Biochemist: The target is a DUF3168 domain-containing protein: MLSDYFAVEPKIVDLLTPNEGILVVNTPFSVDDMLQITNIAPALNVIYVGDRGVDSVGQGRANMVTQQWLIVLAVRDASSQLDQTSNIRKEADPLIRELLSKMQGFNPQVAGFRSFERVDAGVQIGSSSGFAYFPFLFEIKFIN

The starting antibody Fv, numbered sequentially along each chain, is: VH: QVQLQESGPGLVKPSQTLSLTCSFSGFSLSSSYFSVGWIRQPSGKGLEWLAYIISDDQKFYNPSLKSRLTISKDTSKNQVSLKITSVTAADTAVYFCARRLTSPSNYWGQGTLVTVSS VL: DIQMTQSTSSLSASVGDRVTITCRASQRIGNKLAWYQQKPGKAVKLLIYYVSNLKSGVPSRFSGSGSGTDYTLTISSLQQEDFATYFCQQFYGGTITFGQGTKLEIK

Predicted structure:
């Protein structure tokens, strides 16, 4: 039986924290909250964005629920001038590759939860207030 | 292995400018993301954060001291420096530099004593 | 300006005791709280980051918790080497403030 619906959040934070290139890991309530509070970069933002309905399993005795977690890399956008876009991507690239490597297949070691898998984000953020944002959506399933 | 070493004048007269330098070994300011800052501790008292600088040259200062502080980096010398203007006896403390104060990867130096005295 | 208050400046306990050290923030700071240990003549040592996460190499008898503006550091079974001063630290919004420190003395 699930005892903490958000038990994976601190596990994601722990996984992402020991990264030389990341200065802070935030847990904003929403993308809008993230945009208002970002003031230091490079940063990772761990955002719960909801669950997705899943079918009953075990002849209707259990439900499989899919939680969706958005992980957003923020880097400083010093190139709001056009000639600096390649520098943003160059700075983001190793951070993105490490983030994706850590999150894909991550088992948080929480009873009833499976492993994280990357899915299509469906969210575009771009640049805002001097920061560039790179969103990545992950799902994790659990039996209720 | 990462090491930080503070260097300072030991003794400074009132009204002068205190200059401190943090030197690094085991990483390079020119090739890594970083946050380096300064903290002080007066004898028998608590810790007071002064400033930090990050790799994109953004600077953050303790608001109560901001008008007297200047933090800078010199990537060619692999150093971070702090200046404190118009010192008084209240600025007597052990001064620490530290890497990544907002991260579990932080490293502190051993500290250097600075005494403000006539 | 965010103030961090450790209302107890010193605390006496015996080896084997459970010890709780408290820290209060003047506003909500989310998970942006760390705990440090300082022994006389030694470098400051990070114990706990993001409220409750133990730094690698820190004994499991140390734990952290908190919500809202109130945070605690707990030592579940005090050892002789735990005699030190303990500081909380906030790092919300790009500023850093330390608590005044709590000196833990062994009876």
């Amino acid at each position: 039986m699930l005892s903490d619906y958000f038990a994976v959040e601190p596990k994601i934070v722990d996984l992402l924290t020991p990264n030389e290139g990341i200065l802070v890991v935030n847990t904003p309530f929403s993308v809008d909250d993230m945009l208002q509070i970002t003031n230091i970069a490079p940063a990772l933002n761990v955002i719960y964005v909801g669950d997705r309905g899943v079918d009953s399993v075990g002849q209707g005795r259990a439900n499989m629920v899919t939680q969706q977690w958005l992980i957003v890399l923020a880097v400083r956008d010093a190139s709001s001038q056009l000639d600096q876009t390649s520098n943003i991507r160059k700075e983001a690239d190793p951070l993105i590759r490490e983030l994706l490597s850590k999150m894909q297949g991550f088992n948080p070691q929480v009873a009833g939860f499976r492993s994280f898998e990357r899915v299509d984000a469906g969210v575009q953020i771009g640049s805002s207030s001097g920061f560039a944002y790179f969103p990545f959506l992950f799902e994790i399933k659990f039996i209720n | 292995q990462v090491q930080l070493q503070e260097s300072g004048p030991g003794l400074v007269k009132p009204s002068q400018t205190l200059s401190l330098t943090c030197s690094f070994s085991g990483f390079s300011l020119s090739s890594s993301y970083f946050s380096v800052g300064w903290i002080r501790q007066p004898s028998g008292k608590g810790l007071e954060w002064l400033a930090y600088i990050i790799s994109d040259d953004q600077k953050f200062y303790n608001p109560s001291l901001k008008s007297r502080l200047t933090i800078s980096k010199d990537t060619s010398k692999n150093q971070v420096s702090l200046k404190i203007t118009s010192v008084t006896a209240a600025d007597t403390a052990v001064y620490f530099c530290a890497r990544r104060l907002t991260s579990p990867s932080n490293y502190w130096g051993q500290g250097t004593l600075v005494t403000v005295s006539s | 300006d965010i103030q961090m208050t450790q209302s107890t400046s010193s605390l006496s306990a015996s080896v084997g005791d459970r010890v709780t050290i408290t820290c209060r923030a003047s506003q909500r700071i989310g998970n942006k709280l760390a705990w440090y240990q300082q022994k006389p003549g030694k470098a400051v040592k990070l114990l706990i980051y993001y409220v409750s996460n133990l730094k690698s190499g820190v004994p499991s008898r140390f734990s952290g918790s908190g919500s809202g503006t109130d945070y605690t550091l707990t030592i579940s079974s005090l050892q002789q080497e735990d005699f030190a001063t303990y500081f909380c630290q906030q790092f919300y919004g790009g500023t850093i403030t330390f608590g005044q420190g709590t000196k833990l003395e062994i009876k």

Where is the site?

Structural biologist: It spans target strand residues V24 to N26, neighboring loops including T27 to F29 and T38 to A41, and helical residues such as D14 and T17. All structures and binding effects here are computed from a model's assessment of the interface, not measured.

Biochemist: What does heavy-chain P104N do?

Structural biologist: It is predicted to be neutral, so proline stays. The asparagine, in CDR-H3, rests against target T17, but the starting antibody cannot be placed reliably enough to compare contacts.

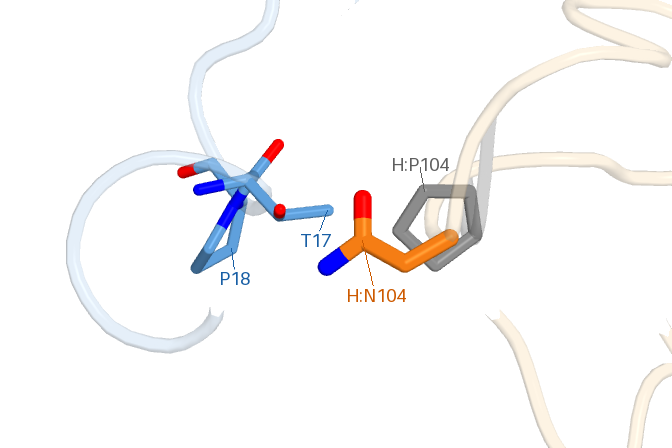
Heavy-chain P104N near target T17 and P18, with the old side chain gray, the new one orange and target residues blue. In every panel, a dashed line is a polar contact in that particular model; some don't hold up in repeat predictions, and the text doesn't count them.

Biochemist: And heavy-chain D56N with R100K?

Structural biologist: Predicted affinity is lower, and neither is kept. CDR-H2 loses a negative charge and CDR-H3 exchanges one basic group for another, but with both poses uncertain, contacts cannot explain the result.

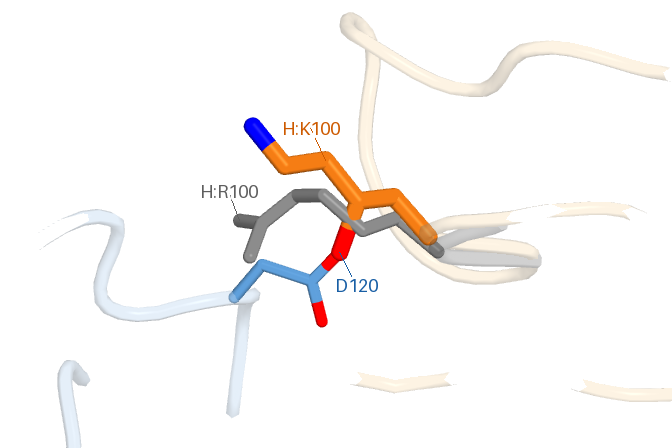
Heavy-chain R100K near target D120, with the old binder overlaid on the new pose.

Biochemist: What about heavy-chain T102I with light-chain K32N?

Structural biologist: This design is predicted to bind far more tightly and becomes the parent sequence. It has a defined pose, with light-chain N32 in CDR-L1 hydrogen-bonding to target N26, while heavy-chain I102 makes no consistent contact. A short, neutral amide may suit that strand better than a long, charged lysine, though either mutation could be responsible.

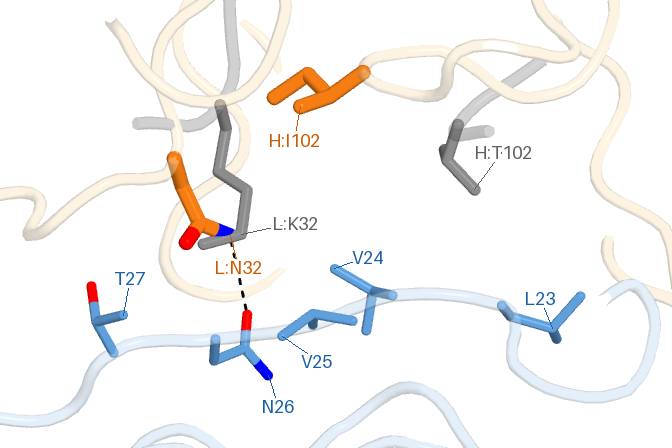
Light-chain K32N and heavy-chain T102I beside target L23 to T27.

Biochemist: How does light-chain T95L fare?

Structural biologist: It is computed to be strongly favorable and is carried forward. Threonine at this CDR-L3 position has no stable partner, whereas leucine lies against target N39, probably thanks to its longer nonpolar side chain. Light-chain N32 also gains a hydrogen bond to the target T27 backbone, and light-chain Y92 trades its bond to target D33 for packing against P28. Heavy-chain R99 loses a salt bridge to target E20, and heavy-chain R100 a bond to the target I22 backbone, suggesting a shift toward the light chain.

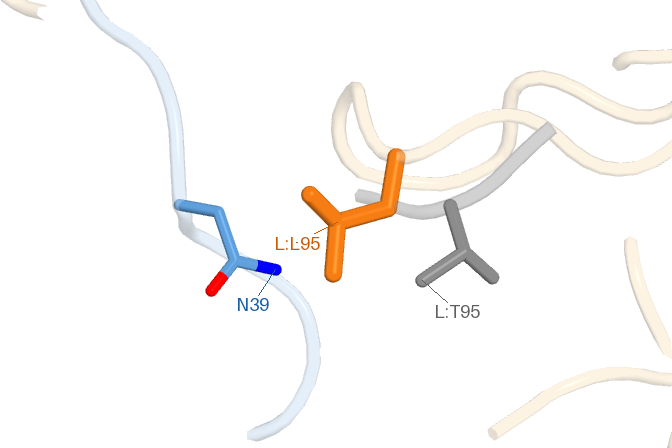
Light-chain T95L beside target N39.

Biochemist: And heavy-chain S35A with light-chain N53S?

Structural biologist: Predicted affinity is higher, so both join the parent sequence. In CDR-L2, asparagine only grazes target P10 and D14, while the serine hydrogen-bonds to D14, which loses its bond to light-chain Y49. Heavy-chain position 35 goes from no consistent contact to brushing target L23, and light-chain G93 gains a backbone bond with target I40. A hydroxyl suits a carboxylate, but the mutations' contributions cannot be separated.

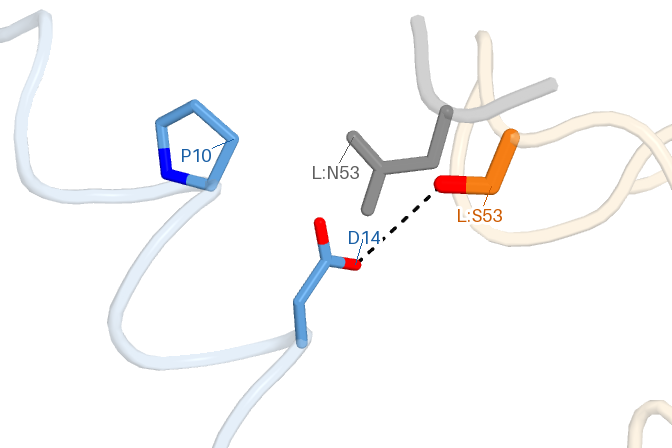
Light-chain N53S with target P10 and D14.

Biochemist: What happens with light-chain G30S and N31D?

Structural biologist: The design is expected to be a much weaker binder and is dropped. In the parent sequence, light-chain G30 skims target T27, and light-chain N31 hydrogen-bonds to target E9 and T27. The mutant has no reliable pose. Aspartate plausibly repels E9, although losing glycine's flexibility could also matter.

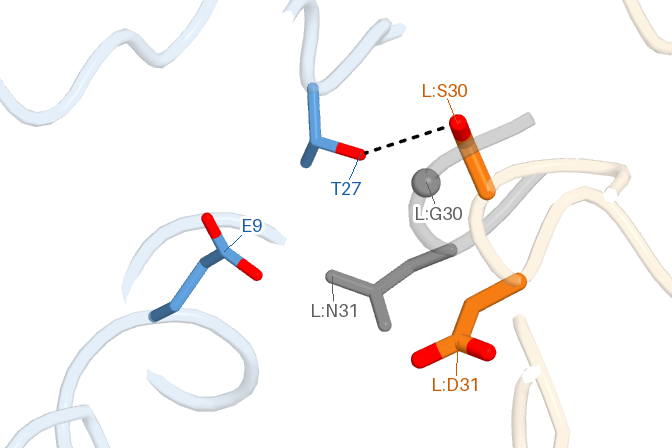
Light-chain G30S and N31D near target E9 and T27.

Biochemist: And heavy-chain S32Y with light-chain N32D?

Structural biologist: That pair is predicted to be highly deleterious, leaving the parent sequence unchanged. Heavy-chain S32 has no regular partner, but light-chain N32 bonds to target N26 and the backbone of V25 and T27. After mutation, the pose becomes uncertain. Aspartate lacks the amide's hydrogen-bond donor, which may undo that network, though the bulky tyrosine could contribute.

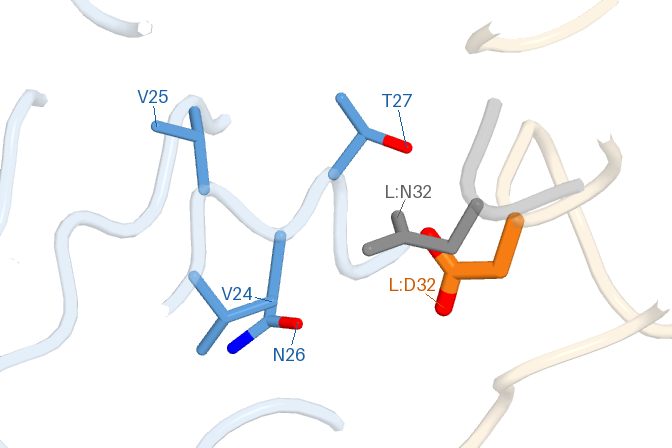
Light-chain N32D beside target V24 to T27.

Biochemist: What about heavy-chain Y33F with light-chain L95T?

Structural biologist: Predicted affinity is far lower, so neither stays. Without its hydroxyl, the CDR-H1 ring moves from target E20 to G21, I22, L23 and P42. Threonine gives up leucine's contact with target N39, and light-chain G93 loses its backbone pairing with target N39 and I40, despite gaining another bond to N39. Given leucine's earlier effect alone, the reversion is the likelier cause.

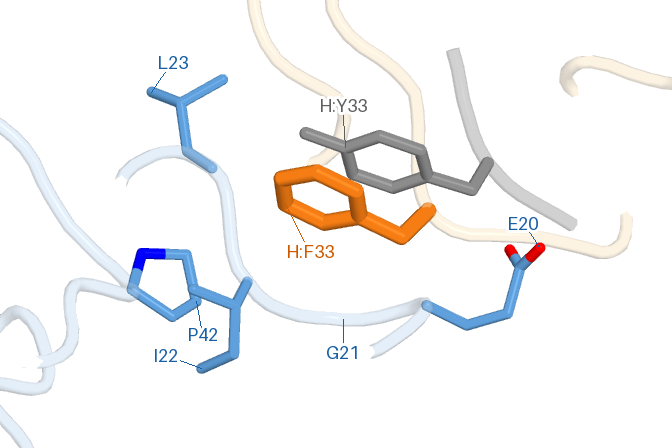
Heavy-chain Y33F among target E20 to L23 and P42.

Biochemist: And light-chain G93N with L95T?

Structural biologist: This is computed to be strongly unfavorable and is set aside. Glycine's backbone bonds to target N26, N39 and I40; asparagine instead leans on target I37 and bonds to the T38 backbone. Threonine again loses the N39 contact. Heavy-chain R99 and R100 regain their earlier partners, apparently without compensating. Glycine may permit a closer backbone approach, but the reversion clouds that inference.

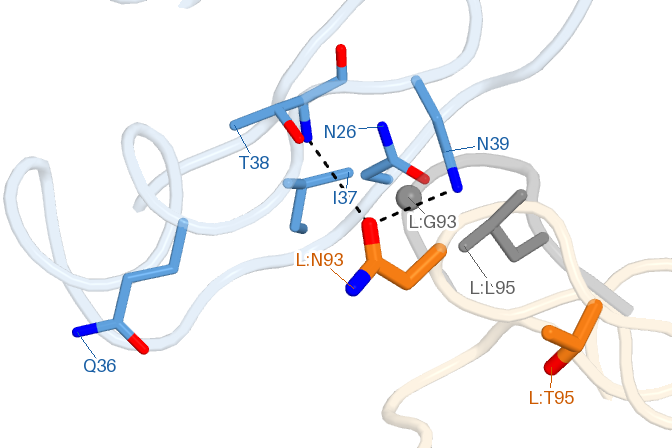
Light-chain G93N and L95T with target N26 and Q36 to N39.

Biochemist: How do light-chain Y49N and F91S do?

Structural biologist: The design is predicted to bind much more weakly and is not kept. Light-chain Y49, in the framework, only brushes target T17, while light-chain F91 sits against target V24. Neither replacement holds a contact, and light-chain N31 and N32 lose their bonds to target E9 and V25, respectively. Removing hydrophobic cover from V24 may loosen the neighboring polar network.

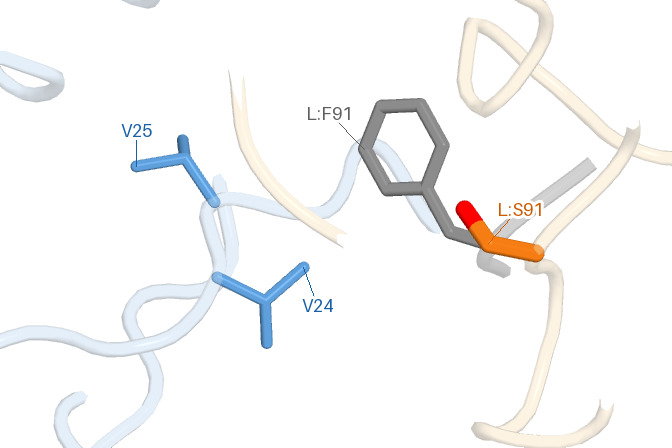
Light-chain F91S near target V24 and V25.

Biochemist: And light-chain S53N with F91W?

Structural biologist: Predicted affinity is much lower, so the parent sequence stands. Asparagine touches target D14 without serine's hydrogen bond, and tryptophan only skims target V24. Heavy-chain I102 also loses its packing against V24, and light-chain N32 its bond to target V25. Tryptophan may be too large where serine was too small, though neither appears alone.

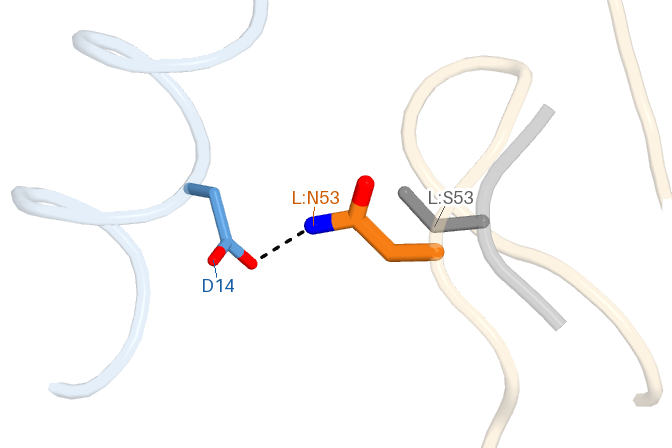
Light-chain S53N beside target D14.

Biochemist: What about heavy-chain Y33D with light-chain N32H?

Structural biologist: Together they are predicted to be strongly deleterious and are discarded. Aspartate puts a negative charge near target E20, where tyrosine was packed. Histidine still bonds to target N26 but lacks asparagine's bonds to the V25 and T27 backbone. Repulsion and a poorer fit along the strand could both contribute.

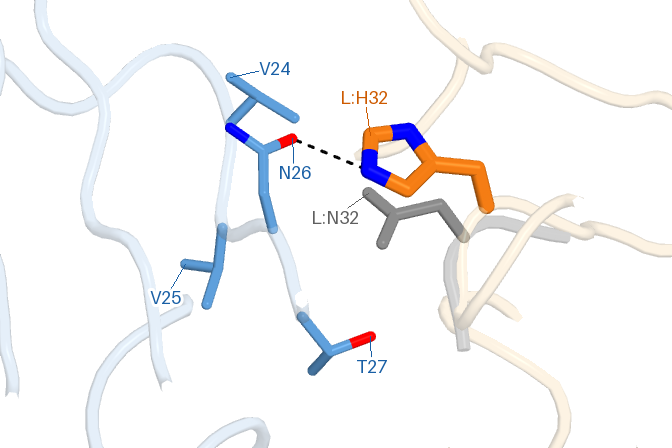
Light-chain N32H alongside target V24 to T27.

Biochemist: And light-chain Y49L?

Structural biologist: Predicted affinity is about the same, and tyrosine is retained. Leucine loses the glancing contact with target T17, as does neighboring light-chain Y50 its packing there. Meanwhile, heavy-chain I54 meets target I40 and heavy-chain Q58 bonds to target R76. The ring at 49 seems dispensable, hinting that F91S mattered more in the earlier pair.

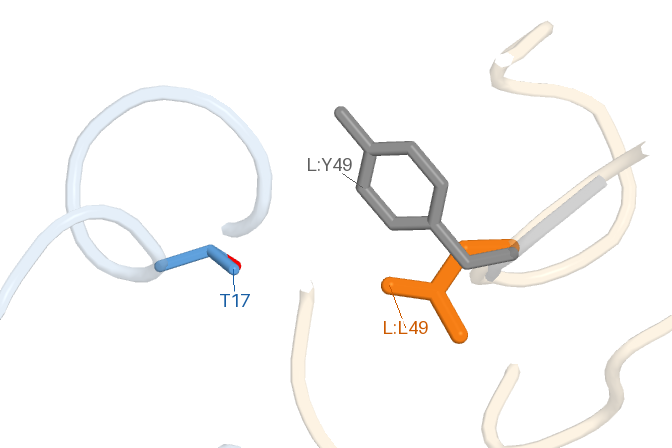
Light-chain Y49L near target T17.

Biochemist: What do heavy-chain F60M and light-chain L95F do?

Structural biologist: They are predicted to be neutral together and are not adopted. Methionine in CDR-H2 covers target N39 and I40 as phenylalanine does, and light-chain F95 preserves leucine's N39 contact. New bonds from heavy-chain Q58 to target A41 and R76 may offset contacts lost elsewhere with V24 and I40.

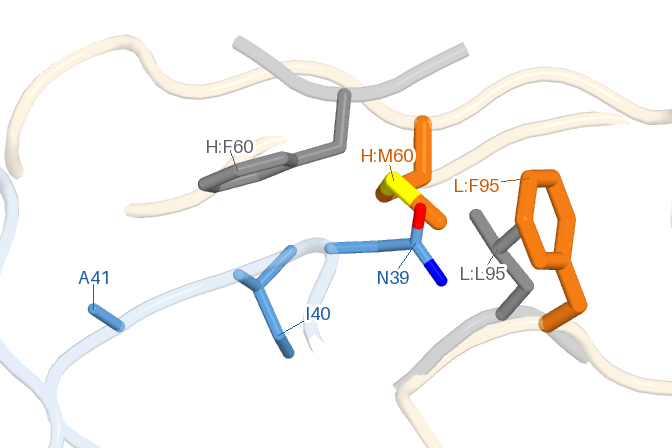
Heavy-chain F60M and light-chain L95F with target N39, I40 and A41.

Biochemist: Which design is best overall?

Structural biologist: The one carrying heavy-chain S35A and T102I with light-chain K32N, N53S and T95L. It has a confidently modeled interface and is expected to be a far stronger binder than the start: VH: QVQLQESGPGLVKPSQTLSLTCSFSGFSLSSSYFAVGWIRQPSGKGLEWLAYIISDDQKFYNPSLKSRLTISKDTSKNQVSLKITSVTAADTAVYFCARRLISPSNYWGQGTLVTVSS VL: DIQMTQSTSSLSASVGDRVTITCRASQRIGNNLAWYQQKPGKAVKLLIYYVSSLKSGVPSRFSGSGSGTDYTLTISSLQQEDFATYFCQQFYGGLITFGQGTKLEIK

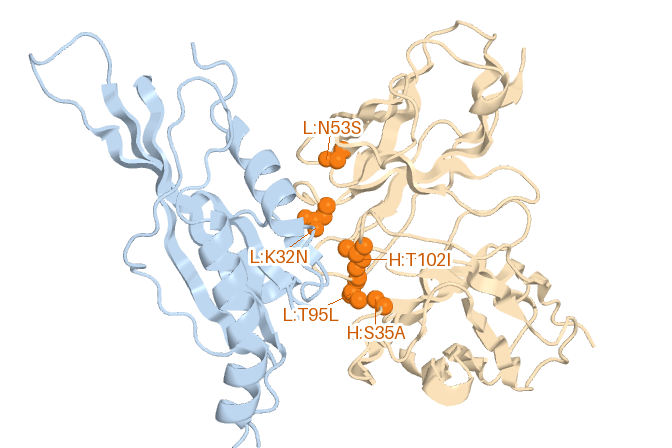
The whole final complex, with the target pale blue, the binder pale orange and side chains that differ from the start as orange spheres.

Biochemist: So what does this target want from a binder?

Structural biologist: The predictions favor neutral amides at light-chain 31 and 32, bonding to target E9 and V25 to T27, surrounded by hydrophobic packing: light-chain F91 and heavy-chain I102 on target V24, light-chain Y50 on target V13, T17 and V25, and light-chain Y92 on target P28 and I37. At target N39 and I40, they favor glycine at light-chain 93 and sizable nonpolar side chains at light-chain 95 and heavy-chain 60. Serine at light-chain 53 appears to suit target D14.

They argue against acids at light-chain 31 or heavy-chain 33, which face target glutamates, against lysine, aspartate or histidine at light-chain 32, against serine or tryptophan at light-chain 91, and against threonine at light-chain 95. Only that last preference is isolated by a single mutation; the rest are inferred from paired mutations and modeled contacts.